The binder covers a patch on succinate dehydrogenase assembly factor 2 from Rhodocyclales, formed by a helix near the start of the chain, the arginine-bearing loop that follows it, and a second stretch with hydrophobic and acidic side chains. The binder is a nanobody of 116 residues, numbered sequentially along its chain.

Target sequence: MSALLESVKWRSRRGLLELDLVFTRFYAARQESLKQADLEELQDLLVCDDHELWAMLNGSKQCDNPHWKRMVAMIRETCISPDSANECQQKG

Starting nanobody: QVQLQESGGGLVQAGGSLRLSCAASGNTDGISREGWYRQAPGKEREFVAGIAGGETFYADSVKGRFTISRDNAKNTVYLQMNSLKPEDTAVYYCAASLSGRSGFYWGQGTQVTVSS

Co-folded model of the target and the binder:
Amino acid sequence: MSALLESVKWRSRRGLLELDLVFTRFYAARQESLKQADLEELQDLLVCDDHELWAMLNGSKQCDNPHWKRMVAMIRETCISPDSANECQQKG
Amino acid sequence: QVQLQESGGGLVQAGGSLRLSCAASGNTDGISREGWYRQAPGKEREFVAGIAGGETFYADSVKGRFTISRDNAKNTVYLQMNSLKPEDTAVYYCAASLSGRSGFYWGQGTQVTVSS
């Protein structure tokens, strides 16, 4: 469990500033509540390339993949909290 | 077009230390993630440690005993392994990935054997 969390956090470091900021905020808010199934869904999502991933996370593309949809929604919801709404919106 | 070369493996008694090195060559400018996996006989390859942008990540089984670090001038990543246990016996693989991609380049592996 903990090894999977650490590996997905490492794999989330994409080198694209917008994505790195989104994932940093996501793990800061949610990492202690993520369960095995969440981590497996993250692992699957992280095979997606950066431009498509950013488009789904910033809302410019609807996520049509049923295996990614829940996790994309969870990441977007974490970014769009009342306290951080302005910080999550970025253009890609 | 990126080649990774591990070194530093060997035989060591339990409680001992080893330092693994992974030298990267070729078109290395785009590397954004480097790390170590290991594979014991009959087991799946498992994550050990990773580094990206100076941030470090460790599997729980090695946290506090292993330290990953990077020498940017040498394009080399290190894994300092202290307080080694027989359970650490495995082939250790260096992995690197380019910015924007999820795939990895892999080294050929270096054997670490910890005797009791």
């Amino acid at each position: 469990m903990s090894a999977l969390l650490e590996s997905v956090k490492w794999r989330s470091r994409r080198g694209l500033l917008e994505l790195d900021l989104v994932f940093t905020r996501f793990y800061a808010a949610r990492q202690e509540s993520l369960k095995q199934a969440d981590l497996e869904e993250l692992q699957d999502l992280l095979v997606c390339d950066d431009h498509e991933l950013w488009a789904m996370l910033n809302g410019s593309k609807q996520c049509d993949n049923p295996h990614w949809k829940r996790m994309v929604a969870m990441i977007r919801e974490t970014c769009i909290s009342p306290d951080s709404a302005n910080e999550c919106q970025q253009k890609g | 077009q990126v080649q990774l070369q591990e070194s530093g493996g060997g035989l060591v008694q339990a409680g001992g230390s080893l330092r693994l090195s992974c030298a990267a060559s070729g078109n290395t400018d785009g590397i954004s993630r480097e790390g170590w996996y290991r594979q014991a006989p009959g087991k799946e390859r498992e994550f050990v440690a990773g580094i990206a942008g100076g941030e470090t990540f460790y599997a729980d089984s090695v946290k506090g005993r292993f330290t990953i670090s990077r020498d940017n001038a040498k394009n080399t990543v290190y894994l300092q392994m202290n307080s080694l246990k027989p359970e650490d016996t495995a082939v250790y693989y260096c992995a690197a990935s380019l910015s924007g991609r999820s795939g990895f380049y892999w080294g050929q592996g270096t054997q670490v054997t910890v005797s009791s």

All structures here are computed, as is every judgment that an edit strengthens, weakens or maintains binding; none is measured. Each trial is compared with the parent sequence, meaning the best design up to that point.

The first trial, S32W + F57K, makes predicted binding much weaker. In the parent sequence, Ser32 of CDR1 grazes target Arg13 and Arg14, while Phe57 of CDR2 rests against target Lys9, Trp10 and Arg13. The variant cannot be placed reliably. Trading a ring for a positive charge beside basic residues is a plausible cause, although the bulky tryptophan may contribute.

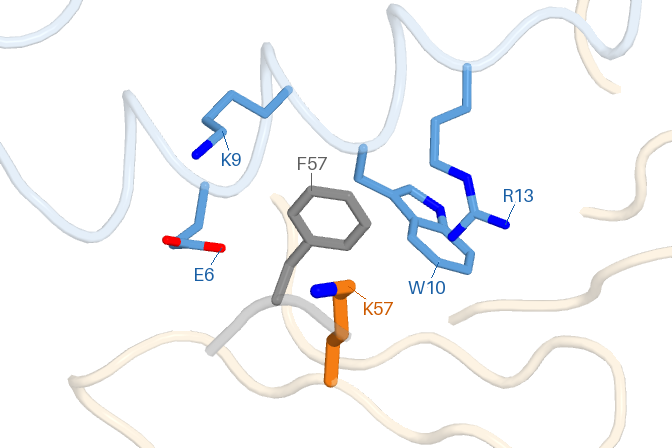
F57K is shown near target Lys9, Trp10 and Arg13, with the old side chain gray, the new one orange and target residues blue. Only one of the repeated predictions is pictured each time, with dashes for its possible hydrogen bonds; some don't hold up in repeat predictions, and the text doesn't count them.

With G50A + F57L, computed binding goes down sharply, and no dependable complex emerges. Binder Gly50 in CDR2 lightly touches target Trp10. A methyl group may crowd that spot, or leucine may lack the flat face that Phe57 offers the target.

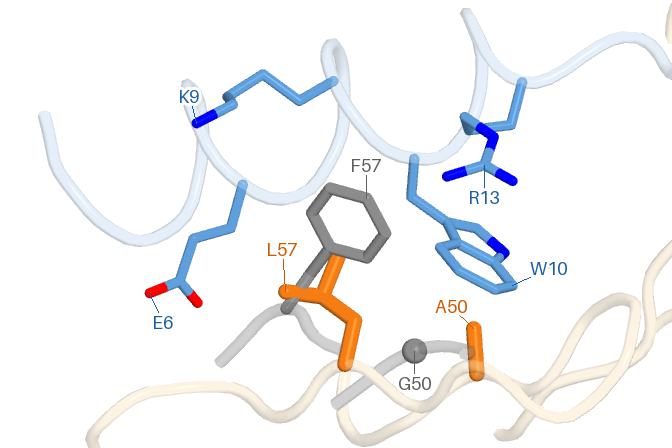
G50A + F57L is shown with target Glu6, Lys9, Trp10 and Arg13.

F57Y leaves predicted binding essentially unchanged. Tyrosine keeps the packing against target Lys9, Trp10 and Arg13 and hydrogen-bonds to Arg13. That arginine also gains a bond to the backbone of binder Ala52 but loses its salt bridge with binder Glu55. The exchanges appear to cancel, and Phe57 stays.

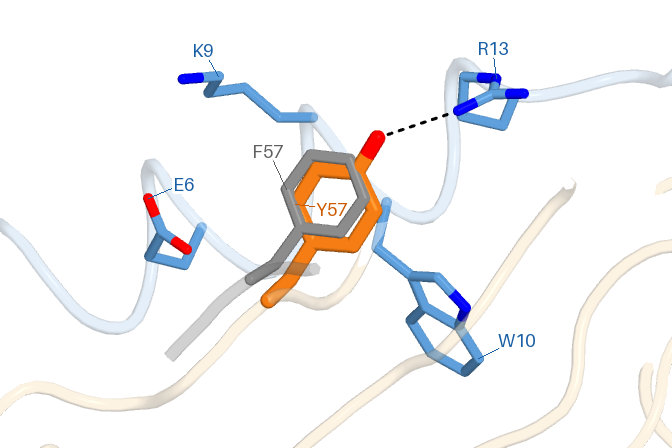
F57Y is shown beside target Lys9, Trp10 and Arg13.

G50N + F57N is far inferior by the score. The binding mode becomes uncertain, so no new contacts can be assigned. The pair enlarges a glycine next to target Trp10 and replaces the ring covering it with a small polar group, and either could be responsible.

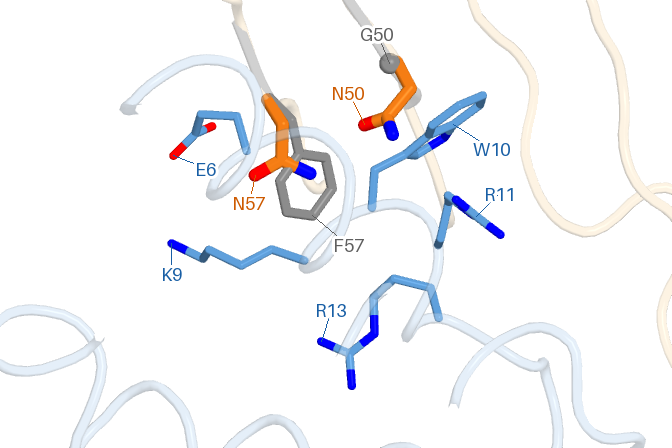
G50N + F57N, laid onto the earlier pose, is shown with target Trp10, Arg11 and Arg13.

The G35V + S102F variant is expected to be a much weaker binder. Gly35 of CDR1 brushes target Trp10, and Ser102 of CDR3 lies against target Val47. Both edits add bulk at the interface, which may be why no trustworthy arrangement is found.

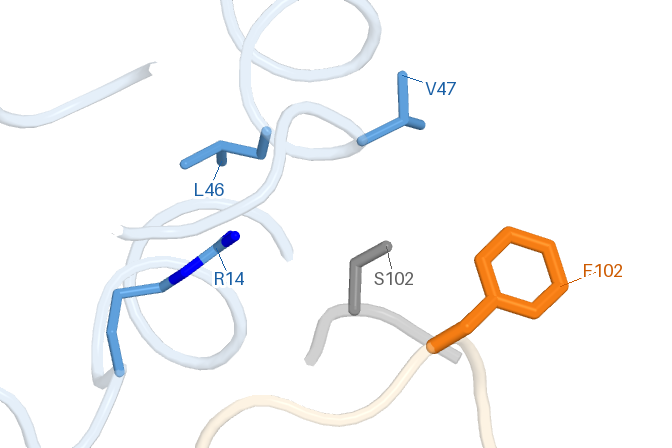
S102F, laid onto the earlier pose, is shown near target Arg14, Leu46 and Val47.

For R33N + G103P, computed binding goes up. Arg33 in CDR1 packs against target Trp10, Arg11 and Arg13 and bonds to the Arg13 backbone, but sits near the like charge of Arg14. Asn33 removes that charge, still touches Trp10, and hydrogen-bonds to the backbones of both Trp10 and Arg13. Position 103 makes no lasting contact before or after, though proline may stiffen CDR3. In that loop, Ser99 gains hydrogen bonds to target Arg14 and Asp50, and Arg101 meets target Asp49. The two contributions cannot be separated, and both edits enter the parent sequence.

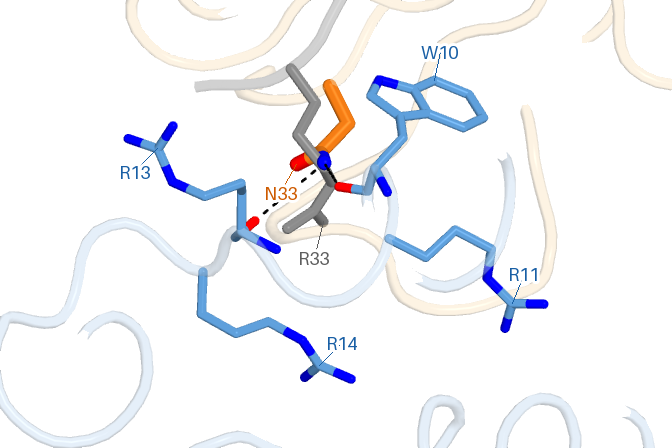
R33N is shown among target Trp10, Arg11, Arg13 and Arg14.

G100Y is computed to be strongly unfavorable. Gly100 in CDR3 bonds through its backbone to target Arg11, whereas tyrosine only skims target Asp50. The neighboring Ser99 also loses its bonds to target Arg14 and Asp50, suggesting that a large side chain displaces the loop.

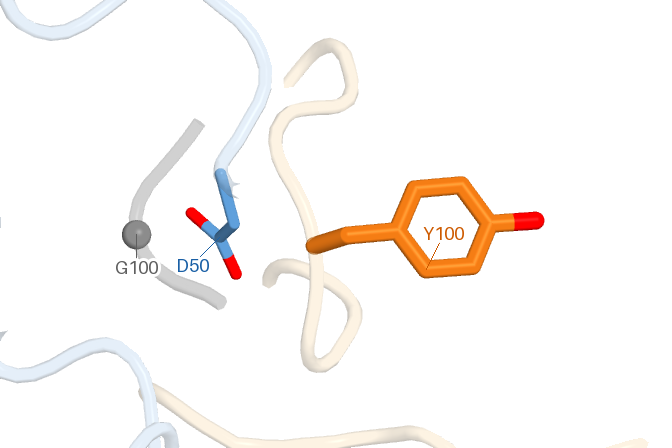
G100Y is shown near target Asp50, with the old binder laid onto the new pose.

Predicted binding is much weaker with N33D, which leaves the complex poorly defined. Aspartate might seem suited to the nearby target arginines, but Asn33 bonds to the backbone of target Trp10 and Arg13. A carboxylate cannot donate hydrogen bonds to backbone carbonyls as an amide can, which probably explains the loss.

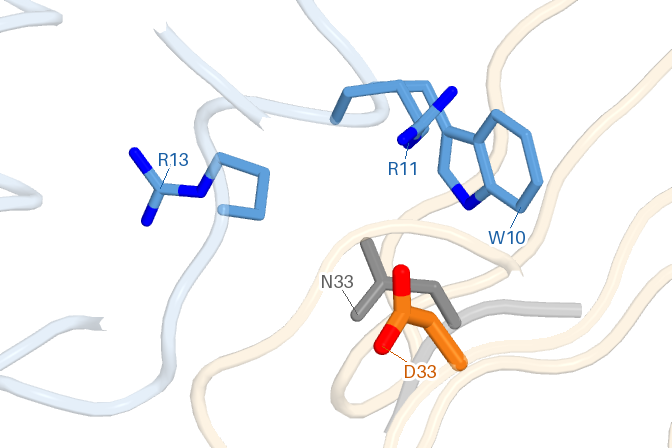
N33D is shown with target Trp10, Arg11 and Arg13.

G35D + Y58V also lowers computed binding steeply, with no credible placement. The first edit puts a charge where glycine just reaches target Trp10. The second puts a branched side chain on a CDR2 residue whose backbone bonds to target Glu6. Either could disturb the fit against the helix.

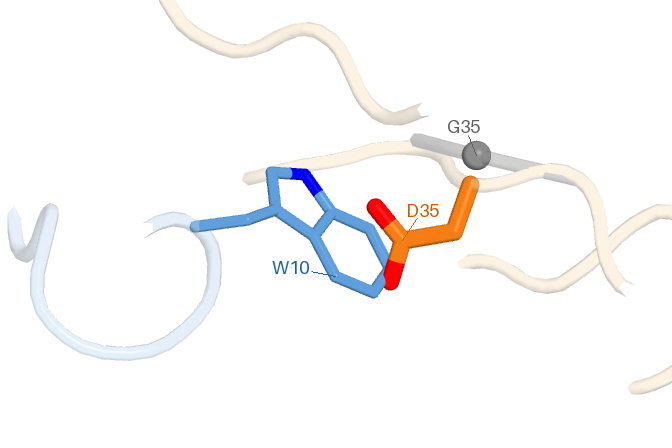
G35D, laid onto the earlier pose, is shown beside target Trp10.

S99R + F104L is superior by the score and is carried forward. Arg99 gives up the serine's hydrogen bonds to target Arg14 and Asp50, retaining only a glancing contact with Arg14. Leu104, also in CDR3, packs on target Trp10 and Arg11 as phenylalanine did, and the backbone of binder Ser102 gains a bond to Arg11. These contacts do not clearly explain the gain or assign it to either edit.

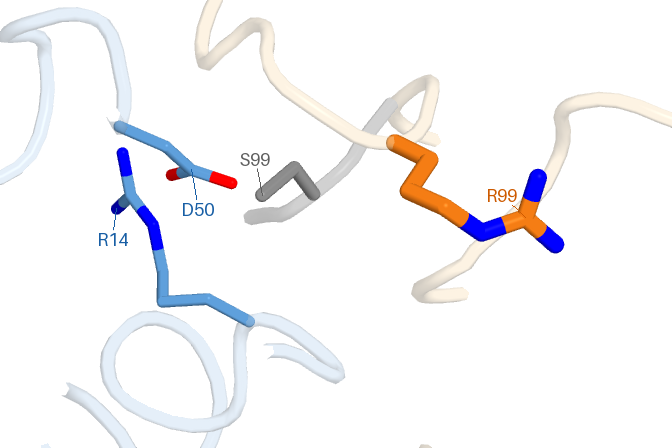
S99R is shown near target Arg14 and Asp50.

With F57M + G100R, the design is expected to bind far more weakly. Met57 keeps contact with target Trp10 but loses Lys9 and Arg13. The Gly100 backbone, which in this parent sequence bonds to target Asp50, gives way to an arginine that scarcely reaches Asp49 and Asp50. Both sites lose contacts, and the opposite charges yield no salt bridge.

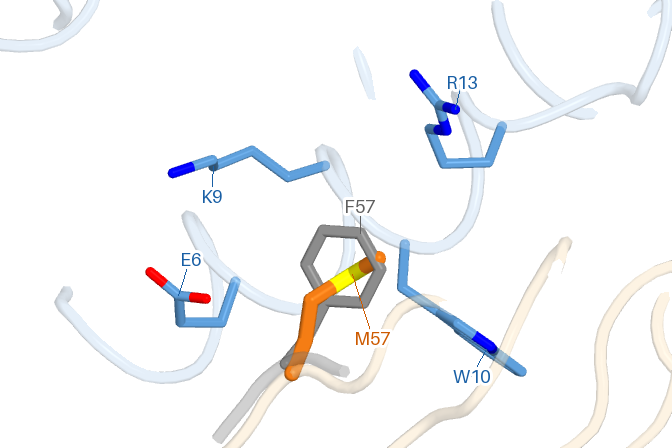
F57M is shown with target Lys9, Trp10 and Arg13.

S102G is computed to be favorable and joins the parent sequence. Serine hydrogen-bonds to target Arg11 and the Leu46 backbone and touches Val47. Glycine forgoes the side-chain contacts, keeps the backbone bond to Arg11, and adds one to target Asp49. Its small size and flexibility probably let the main chain fit this stretch more closely.

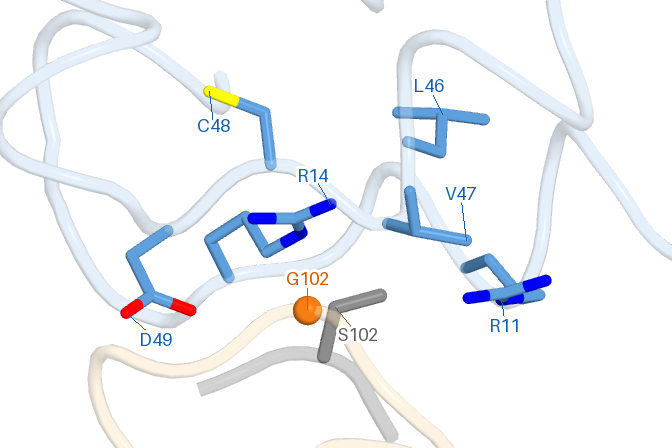
S102G is shown near target Arg11, Leu46, Val47 and Asp49.

Computed binding goes down with L104E. Glutamate still lies against target Arg11 and forms a salt bridge with it, but loses the leucine's packing on target Trp10. Hydrophobic cover for the tryptophan seems worth more than the charge pair.

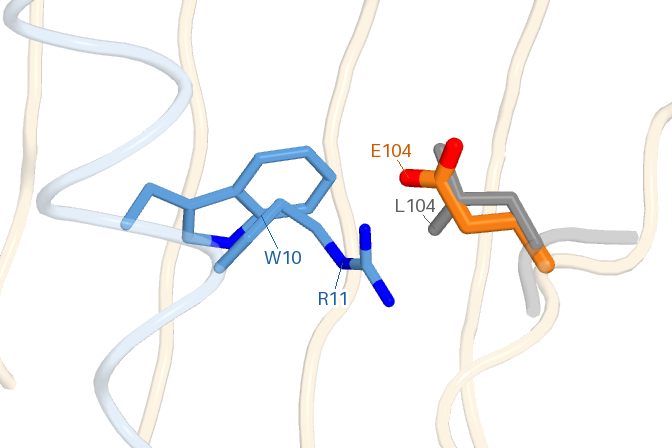
L104E is shown beside target Trp10 and Arg11.

N33Q + G54T is about level by the score, so the parent sequence stands. Gln33 retains the bonds to the backbone of target Trp10 and Arg13 and adds packing and hydrogen bonds with Arg11. Binder Leu104, however, loses contact with Trp10, which may offset this. Position 54 in CDR2 has no persistent contact as either residue.

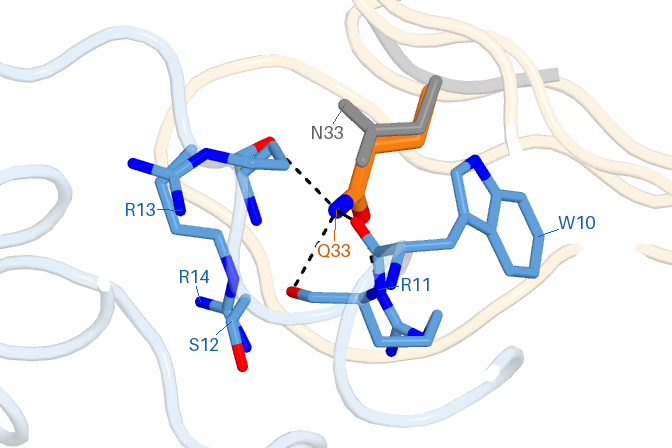
N33Q is shown with target Trp10, Arg11 and Arg13.

G102L makes predicted binding much weaker. Leucine packs on target Val47 and keeps the backbone bond to Arg11, but loses the one to Asp49. Binder Arg101 also loses its packing and salt bridge with Asp49, and Gly100 changes how it bonds to target Asp50. The added bulk apparently pushes CDR3 off the acidic stretch.

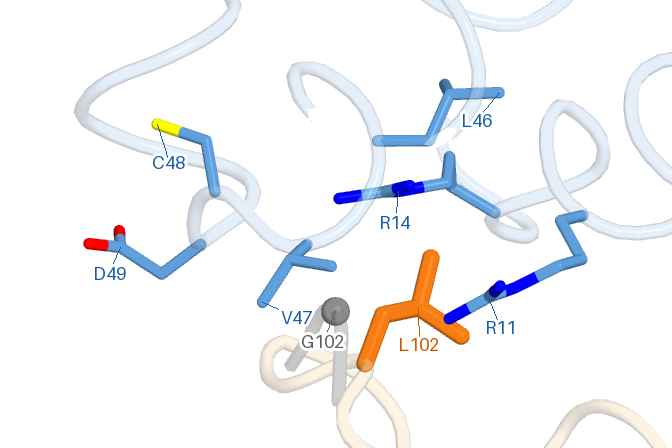
G102L is shown near target Arg11, Val47 and Asp49.

G50D + R101I is computed to be highly unfavorable, and its position on the target is unresolved. One edit places a charge beside target Trp10, and the other removes the CDR3 arginine that pairs with target Asp49. Their separate effects are unknown.

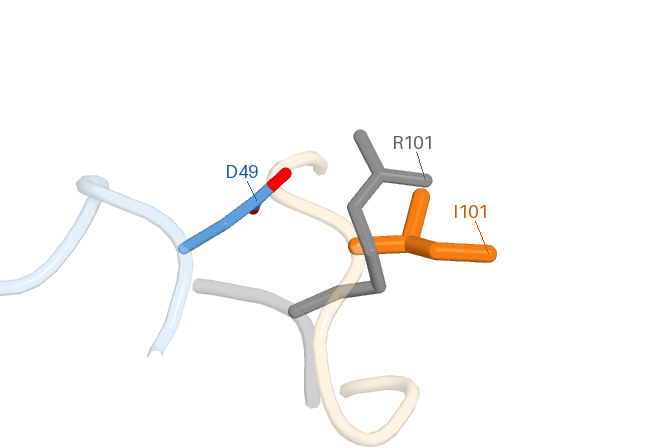
R101I, laid onto the earlier pose, is shown beside target Asp49.

The best design carries R33N + S99R + S102G + G103P + F104L. It has a confidently modelled interface and is expected to be a much stronger binder than the start.

Final nanobody: QVQLQESGGGLVQAGGSLRLSCAASGNTDGISNEGWYRQAPGKEREFVAGIAGGETFYADSVKGRFTISRDNAKNTVYLQMNSLKPEDTAVYYCAASLRGRGPLYWGQGTQVTVSS

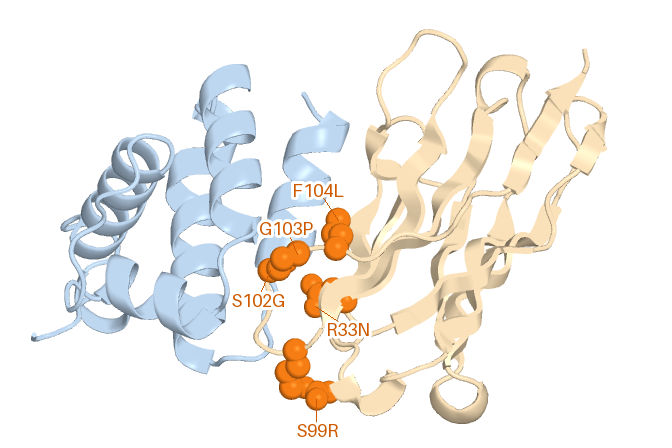
The final complex is shown with the target pale blue, the binder pale orange and the changed side chains as orange spheres.

The predictions favor a binder built around target Trp10. Binder Tyr37, Phe47, Phe57 and Leu104 pack on it, while the backbones of Glu34 and Ile51 hydrogen-bond to it. Position 57 suits phenylalanine or tyrosine, which also reach target Lys9 and Arg13. Position 104 suits a hydrophobic residue, and position 33 a neutral amide that can bond to the target backbone. In CDR3, glycines at 100 and 102 let the main chain bond to target Arg11, Asp49 and Asp50, with binder Arg101 pairing with Asp49 and Pro103 resting on target Val47.

The predictions disfavor acidic residues at binder positions 33 and 104 and bulky ones at 100 and 102. Every variant that enlarges binder Gly35 or Gly50, or removes the ring at 57, also has much weaker computed binding, although those edits appear only in pairs and the evidence against each is less direct.